Side-chain substitutions in a minibinder against ribosomal protein S3AE

The starting design is a helical minibinder of 84 residues that rests its first and third helices against ribosomal protein S3AE. The structures and the effects of substitutions described here all come from computation, not from experiment.

Target sequence: MWSQAHIHRYAASMNPPVKIRNPCPPGACDCERERLEAEDADRRILKLTRDAEITLLERLGRVESLEDLQHMQRRIFEQLGVRIEIAPGFNEVRTMRGISIVVEKKTGLCRKTRKLVASAIRSALEARPQIVYQLLNANDLLRDA

Starting binder sequence: MSEAERVELEKRWLREDIAFDLAIIRTYAEQYPLDPEIVRELEELEREFPIVKRRNDLEELRRMDERARELLDEAFEDAIRLAQ

The two are predicted to dock like this:
């Protein structure tokens, strides 16, 4: 019976090098990953491997405060070049559903991943409604003052 | 938010940011034959992190976060070169 380390080394030696972030199957989404081959392309999204994506989604689900959420927004932009916009929607319903979460399209960033990121953030807001209150107050002091 | 609450929040950010960066670097090291010095530093950080995390000292966490971020940039650049 092979050890976990032995199995791992064997698998690595048998496979040729793969791209850091696997492309979507042809026609599966709109990420246009092949455009990352351009010399001046922003390749930071390639840092987001499948395992890193899972970890990122779990971390987003655990945000505990508005500051924590904003920290993650800033970190995701700095590390991956991905913008996430979180703000009250146009029809200012002062509830969870009134919060807009938009992950901007970016070359290499799959539509599925954008949806999962938005869903993870919404789950965190559902688990901790105080973040929604903080967001509404910070975004428009006129509403609660 | 109190000063104590702000410090605890920053410590949590650092612990989770470090863990995230190290996991990404490890994935690169498994996929590509990275520069041995990068792998050696990764192994050192991986050994140190459980200890630094348990101590939960702000300054130690800040220093380790800087080391992890710098190593991630180096590992990513190396992986990109090797992927070509």
């Amino acid at each position: 019976m092979w050890s976990q380390a032995h199995i791992h080394r064997y698998a690595a030696s048998m496979n040729p090098p793969v791209k850091i972030r696997n492309p979507c199957p042809p026609g599966a989404c709109d990420c246009e990953r092949e455009r990352l081959e351009a010399e001046d392309a922003d390749r930071r999204i390639l840092k987001l491997t499948r395992d890193a994506e899972i970890t990122l989604l779990e971390r987003l689900g655990r945000v505990e405060s508005l500051e924590d959420l904003q920290h993650m927004q800033r970190r995701i932009f700095e590390q991956l070049g991905v913008r996430i916009e979180i703000a009250p929607g146009f029809n200012e319903v002062r509830t969870m559903r009134g919060i807009s979460i938009v992950v901007e399209k970016k070359t290499g960033l799959c539509r599925k991943t954008r949806k999962l990121v938005a869903s993870a953030i919404r789950s965190a807001l559902e688990a901790r409604p105080q973040i929604v209150y903080q967001l509404l107050n910070a975004n428009d002091l006129l509403r609660d003052a | 938010m109190s000063e104590a609450e702000r410090v605890e929040l920053e410590k949590r950010w650092l612990r989770e940011d470090i863990a995230f960066d190290l996991a990404i670097i490890r994935t690169y090291a498994e996929q590509y034959p990275l520069d041995p010095e990068i792998v050696r530093e990764l192994e050192e950080l991986e050994r140190e992190f459980p200890i630094v995390k348990r101590r939960n000292d702000l300054e130690e966490l800040r220093r380790m976060d800087e080391r992890a971020r710098e190593l991630l940039d180096e590992a990513f650049e190396d992986a990109i070169r090797l992927a070509q």

Helix 1 makes most of the contacts. Near its beginning, binder R12 and W13 meet target D68 and its neighbors, while the acidic E16, D17 and D21 face a basic patch that includes target R59 and R75. Binder F20 lies on target A52, T55 and L56, and farther along Y28 and Q31 reach target I20 and V18, respectively. From helix 3, binder D73 pairs with target K47, and F76 lies against target I20, R43, R44, L46 and K47. Each trial makes one substitution in the template, the best design so far, and is compared with it.

Q31F, near the end of helix 1, is favored by the calculation. The glutamine rested on target V18, whereas the phenylalanine lies against target K19, whose long hydrocarbon stem probably suits a nonpolar ring. Elsewhere, binder D17 gains a salt bridge to target R59, and binder E30, Y32 and I80 give up contacts. Q31F is carried into the template.

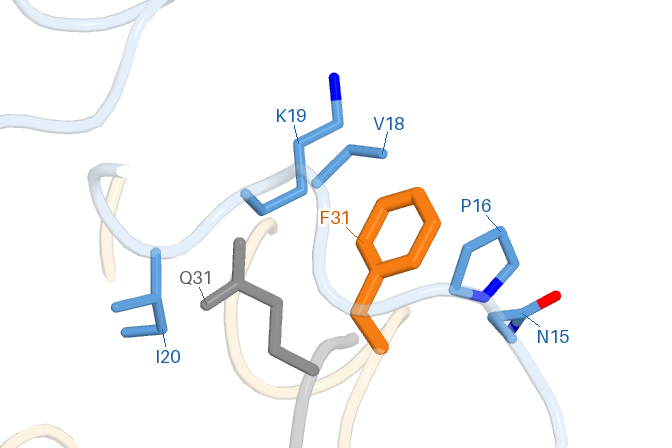
Q31F beside target V18, K19 and I20, with the old side chain in gray, the new one in orange and target residues in blue. Here and below, any dashes link polar atoms that lie close in one sampled model; the description keeps to bonds found in a majority of the models.

F20H, in the middle of helix 1, ranks much lower. The histidine forms a hydrogen bond to target R75 but leaves the surface of A52, T55 and L56 that phenylalanine covered. Binder R12 and D17 also lose salt bridges. A new polar bond appears to be poor compensation for uncovering a largely nonpolar patch.

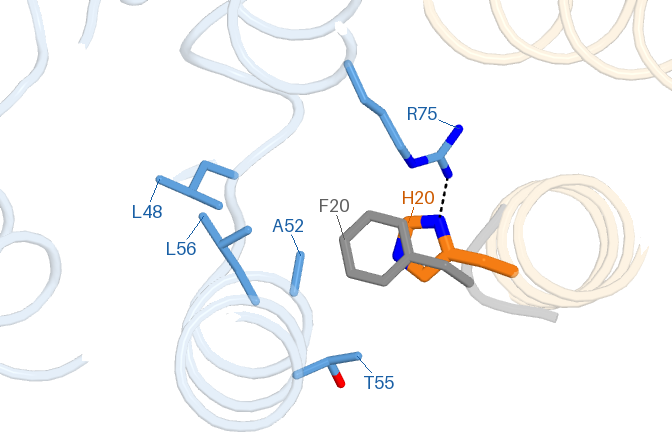
F20H with target A52, T55, L56 and R75.

D17R is strongly disfavored by the calculation. The aspartate on helix 1 bridged target R59 and R75 and hydrogen-bonded to H71. With arginine, the binder cannot be placed reliably, so its new contacts are unknown. Repulsion from the two target arginines is a likely cause.

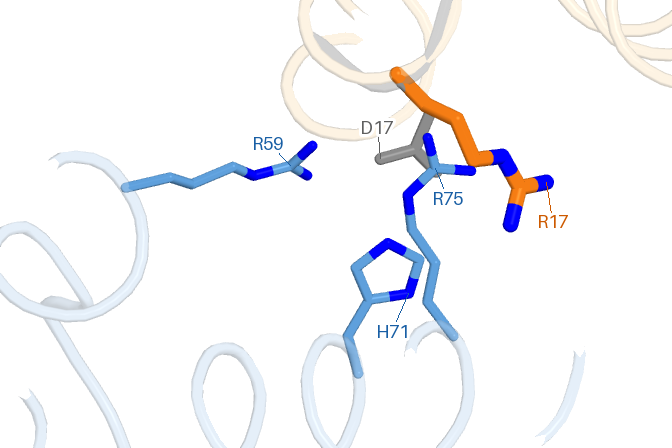
D17R, laid onto the template's pose, with target R59, H71 and R75.

Y28V ranks far below the template. This helix 1 tyrosine lay against target I20 and hydrogen-bonded to the backbone of K47. Valine holds no lasting contact with the target, presumably because it is short and has no hydroxyl group.

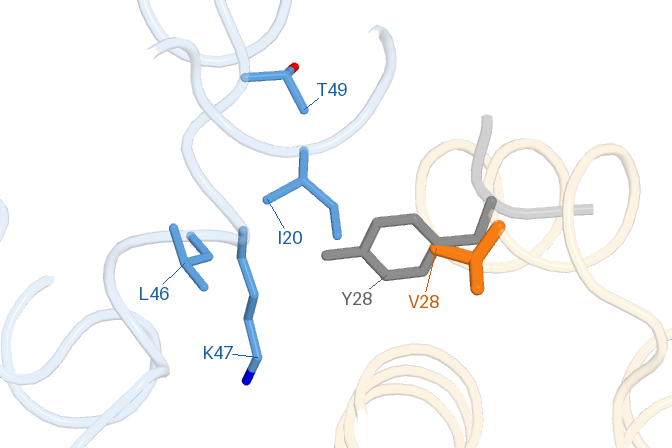
Y28V with target I20, L46 and K47.

Y28Q also ranks lower. Glutamine is longer than valine and can form hydrogen bonds, yet it replaces neither of the tyrosine's contacts. Binder R12 also moves toward target R62 and E64 and near the like-charged R59, which loses its bridge to binder D17. Polarity alone does not seem to be enough at position 28.

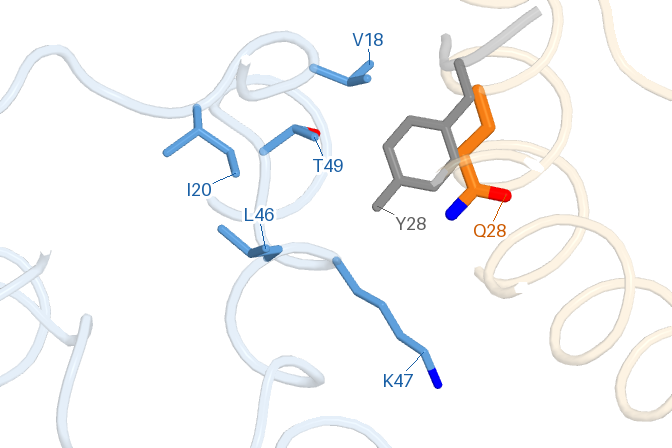
Y28Q with target V18, I20, L46 and K47.

F76W, on helix 3, is heavily disfavored. Tryptophan touches target R43, L46 and K47 just as phenylalanine does in the template, but the binder shifts. Binder F20 loses target A52, and binder D17 loses R59. The larger ring may be accommodated only by displacing other parts of the interface.

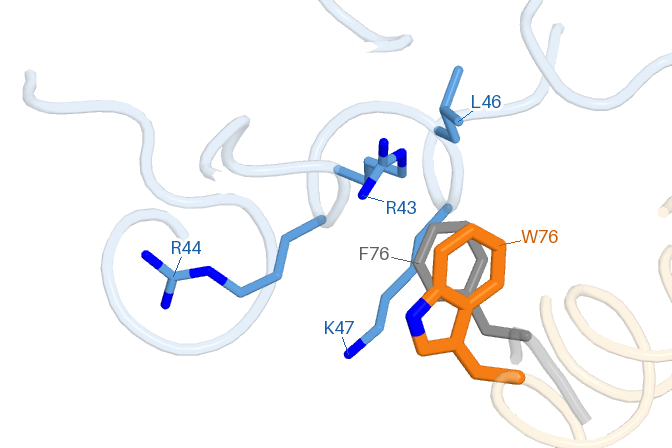
F76W with target R43, L46 and K47.

Y28R ranks much lower. Arginine has ample length but finds no stable partner in place of target I20 and the K47 backbone. The binder moves, and its F76 comes away from target R43. Together, the replacements at position 28 suggest that tyrosine's value lies in combining a flat packing surface with a well-placed hydroxyl.

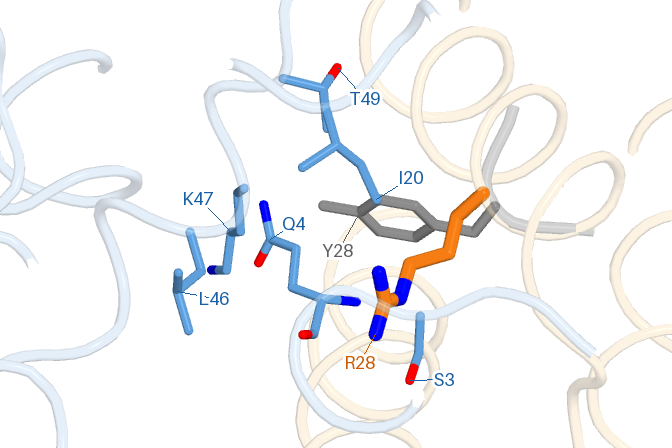
Y28R with target I20, L46, K47 and T49.

W13Y, early in helix 1, is strongly disfavored by the calculation. Tryptophan lay across target E67 and H71 and donated a hydrogen bond to D68. Tyrosine keeps only the H71 contact, and the bridge from binder D17 to target R59 disappears. The site probably needs both the breadth of the indole ring and the placement of its NH group.

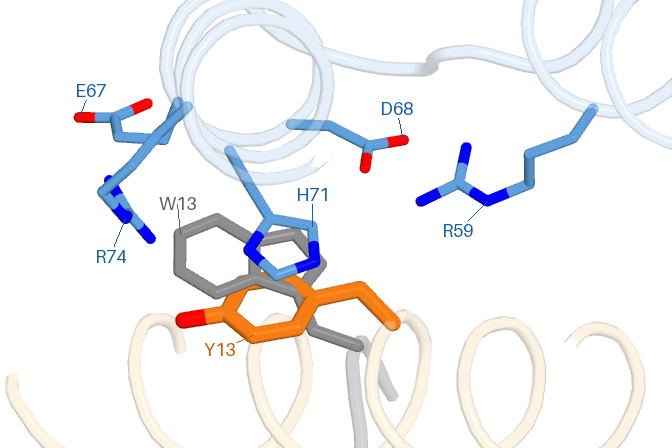
W13Y with target E67, D68 and H71.

R12A ranks lower than the template. The arginine on helix 1 formed a salt bridge with target D68, which alanine has neither the charge nor the reach to maintain. Binder D17 again loses target R59. A positive charge appears useful beside this acidic part of the target.

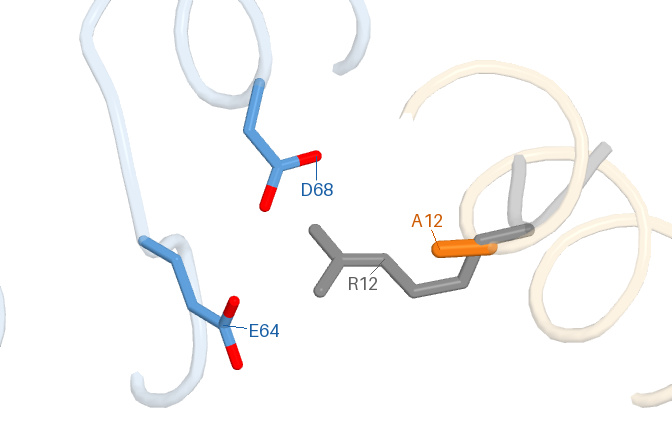
R12A with target E64 and D68.

L72A, on helix 3, is disfavored. Leucine only grazed target Q79, and alanine makes no persistent contact, so direct interactions explain little. However, the binder shifts, its M1 leaving target E67 and its F31 leaving target K19. The leucine may help hold the binder in position.

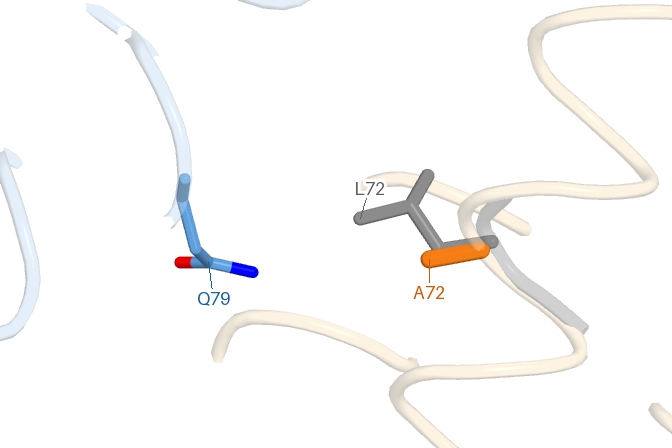
L72A with target Q79.

D21L ranks far lower. The aspartate on helix 1 made a salt bridge to target R75 and a hydrogen bond to Q79, while leucine merely brushes both. The bridge from binder D17 to target R59 is lost too. A purely nonpolar side chain seems ill suited to these polar partners.

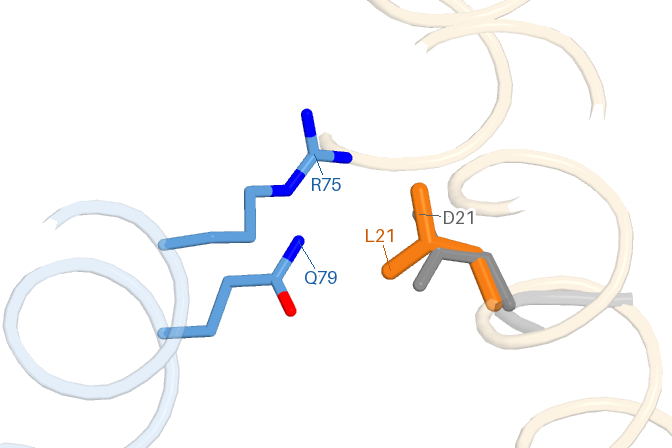
D21L with target R75 and Q79.

F76L is favored by the calculation. Leucine keeps target L46 and K47 but lets go of R43, and the binder settles into a new position. Binder I24 now touches target K47, binder Y28 hydrogen-bonds to the backbone of target L46, and binder F31 gains target I20, although binder D17 loses target R59. Set beside the tryptophan result, this suggests that less bulk at position 76 lets helix 1 fit more closely. The template now carries Q31F and F76L.

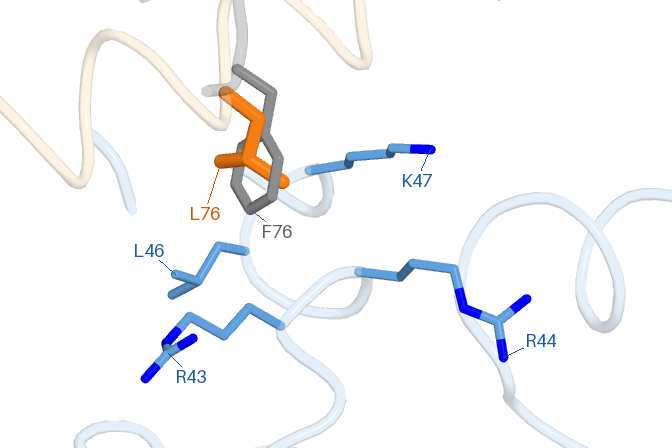
F76L with target R43, L46 and K47.

R69V, on helix 3, ranks about level with the new template. Arginine rested against target Q79, whereas valine only skims Q79 and R75. Binder D17 and D65 gain salt bridges to target R59 and R75, respectively, while binder E16 stops packing against R59 and D17 loses a backbone hydrogen bond with R75. These changes may offset one another, and the template keeps its arginine.

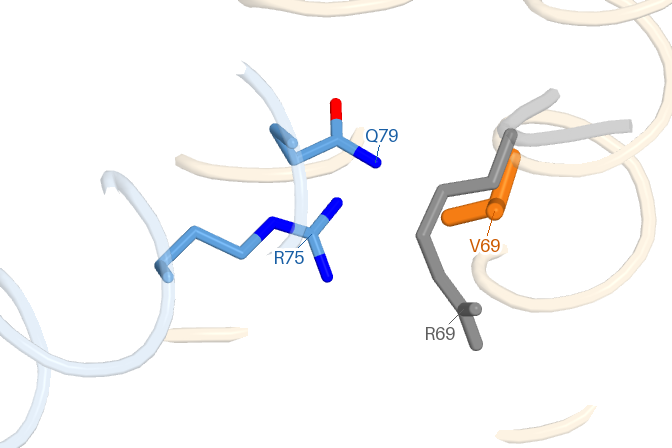
R69V with target R75 and Q79.

R69Y is strongly disfavored. With tyrosine in place of the arginine that touched target Q79, the calculation finds no dependable arrangement of the complex. There are therefore no new contacts from which to explain the result.

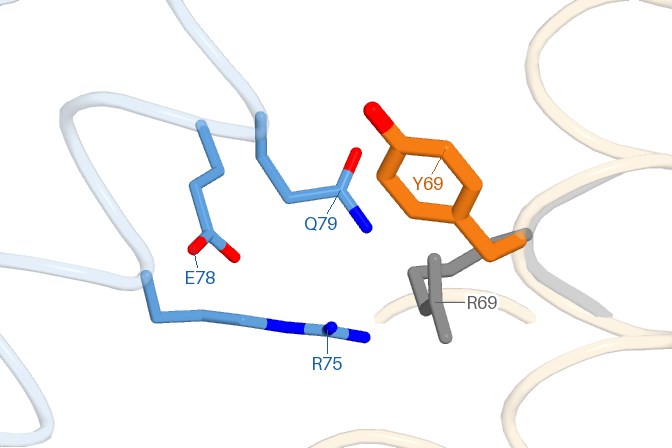
R69Y with target R75, E78 and Q79.

I80F, late in helix 3, leaves the ranking essentially unchanged. Isoleucine touched target R43 and L46. Phenylalanine keeps only R43, while binder A83 picks up target A12. This looks like an even exchange of nonpolar contacts, and it is not carried forward.

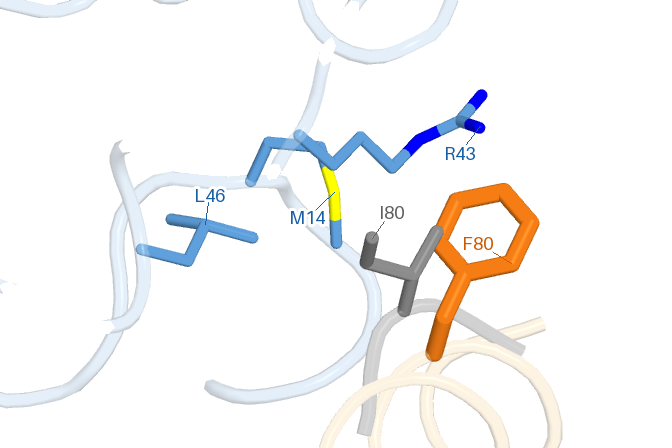
I80F with target M14, R43 and L46.

R69F is neither favored nor disfavored. The ring extends the arginine's contact with target Q79 to R75 and E78. Neighboring residues rearrange much as they did with valine, and binder E16 also pairs with target R62. A wider footprint thus brings no predicted gain, and R69 stays. Since phenylalanine is tolerated, ring size cannot account for the tyrosine result, which remains unexplained.

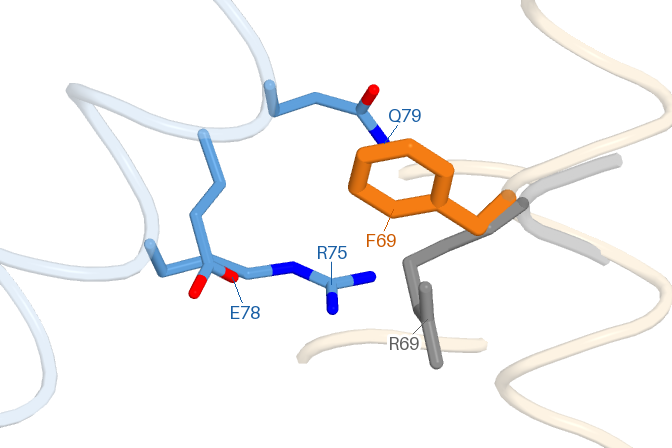
R69F with target R75, E78 and Q79.

F31Y ranks about the same as the template. Phenylalanine touched target K19 and I20, while tyrosine keeps I20 alone and its hydroxyl gains no bond to the target. Either aromatic ring seems adequate at this end of helix 1, and F31 is retained.

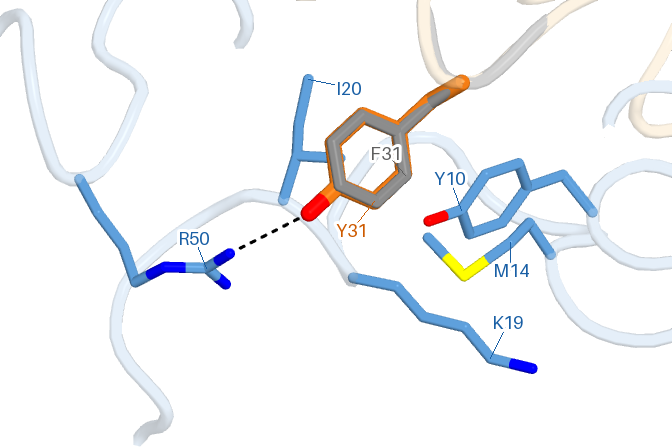
F31Y with target K19 and I20.

D21Q makes little difference to the ranking. Glutamine gives up the salt bridge to target R75 but preserves the hydrogen bond to Q79. Binder F20 gains contact with R75, while binder W13 and D17 lose some of their contacts. The contrast with leucine, though tested on an earlier template, suggests that hydrogen bonding matters more here than charge. The template keeps D21.

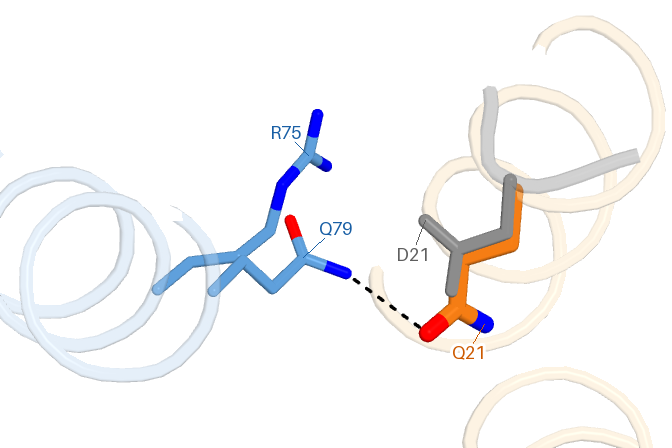
D21Q with target R75 and Q79.

F20M ranks on a par with the template and is not adopted. Methionine covers target A52, T55 and L56 as phenylalanine did, while binder D17 trades a backbone hydrogen bond with target R75 for a bridge to R59. Taken with the histidine result, this implies that the patch needs nonpolar bulk, which need not be aromatic.

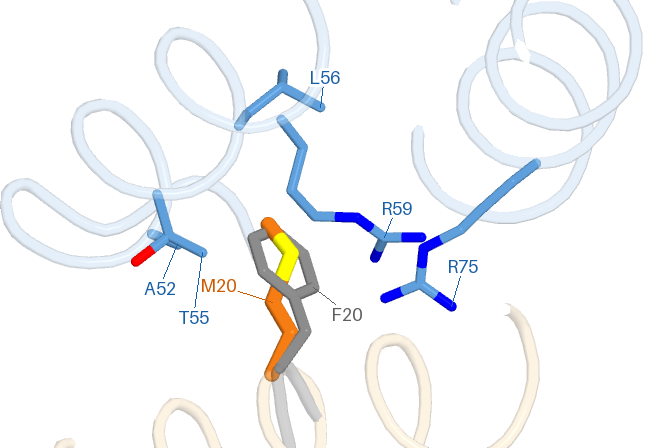
F20M with target A52, T55, L56, R59 and R75.

The best design overall carries Q31F and F76L. It ranks far higher than the starting design, and its interface is predicted with confidence.

Final binder sequence: MSEAERVELEKRWLREDIAFDLAIIRTYAEFYPLDPEIVRELEELEREFPIVKRRNDLEELRRMDERARELLDEALEDAIRLAQ

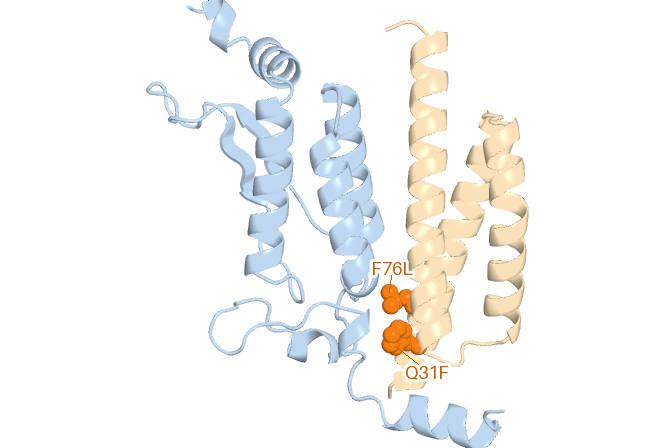
The final complex, with the target in pale blue, the binder in pale orange and the side chains that differ from the start as orange spheres.

Against this target, the predictions favor a binder whose helix 1 matches a succession of different surfaces. The acidic region around target D68 suits arginine at binder position 12 and tryptophan at 13. Target H71 and R75 suit aspartate at binder position 17, and target Q79 suits a hydrogen-bonding aspartate or glutamine at 21. The patch of target A52, T55 and L56 takes phenylalanine or methionine at binder position 20. Around target I20, the calculation prefers tyrosine at binder position 28 and an aromatic ring at 31.

On helix 3, the predictions favor leucine over larger rings at position 76, facing target L46 and K47, and leucine over alanine at 72. Positions 69 and 80 accept some variation without gain, although tyrosine at 69 is disfavored. The other changes to avoid are a positive charge at 17, histidine at 20, leucine at 21, tryptophan at 76, and replacements that strip R12, W13 or Y28 of their polar bonds to the target.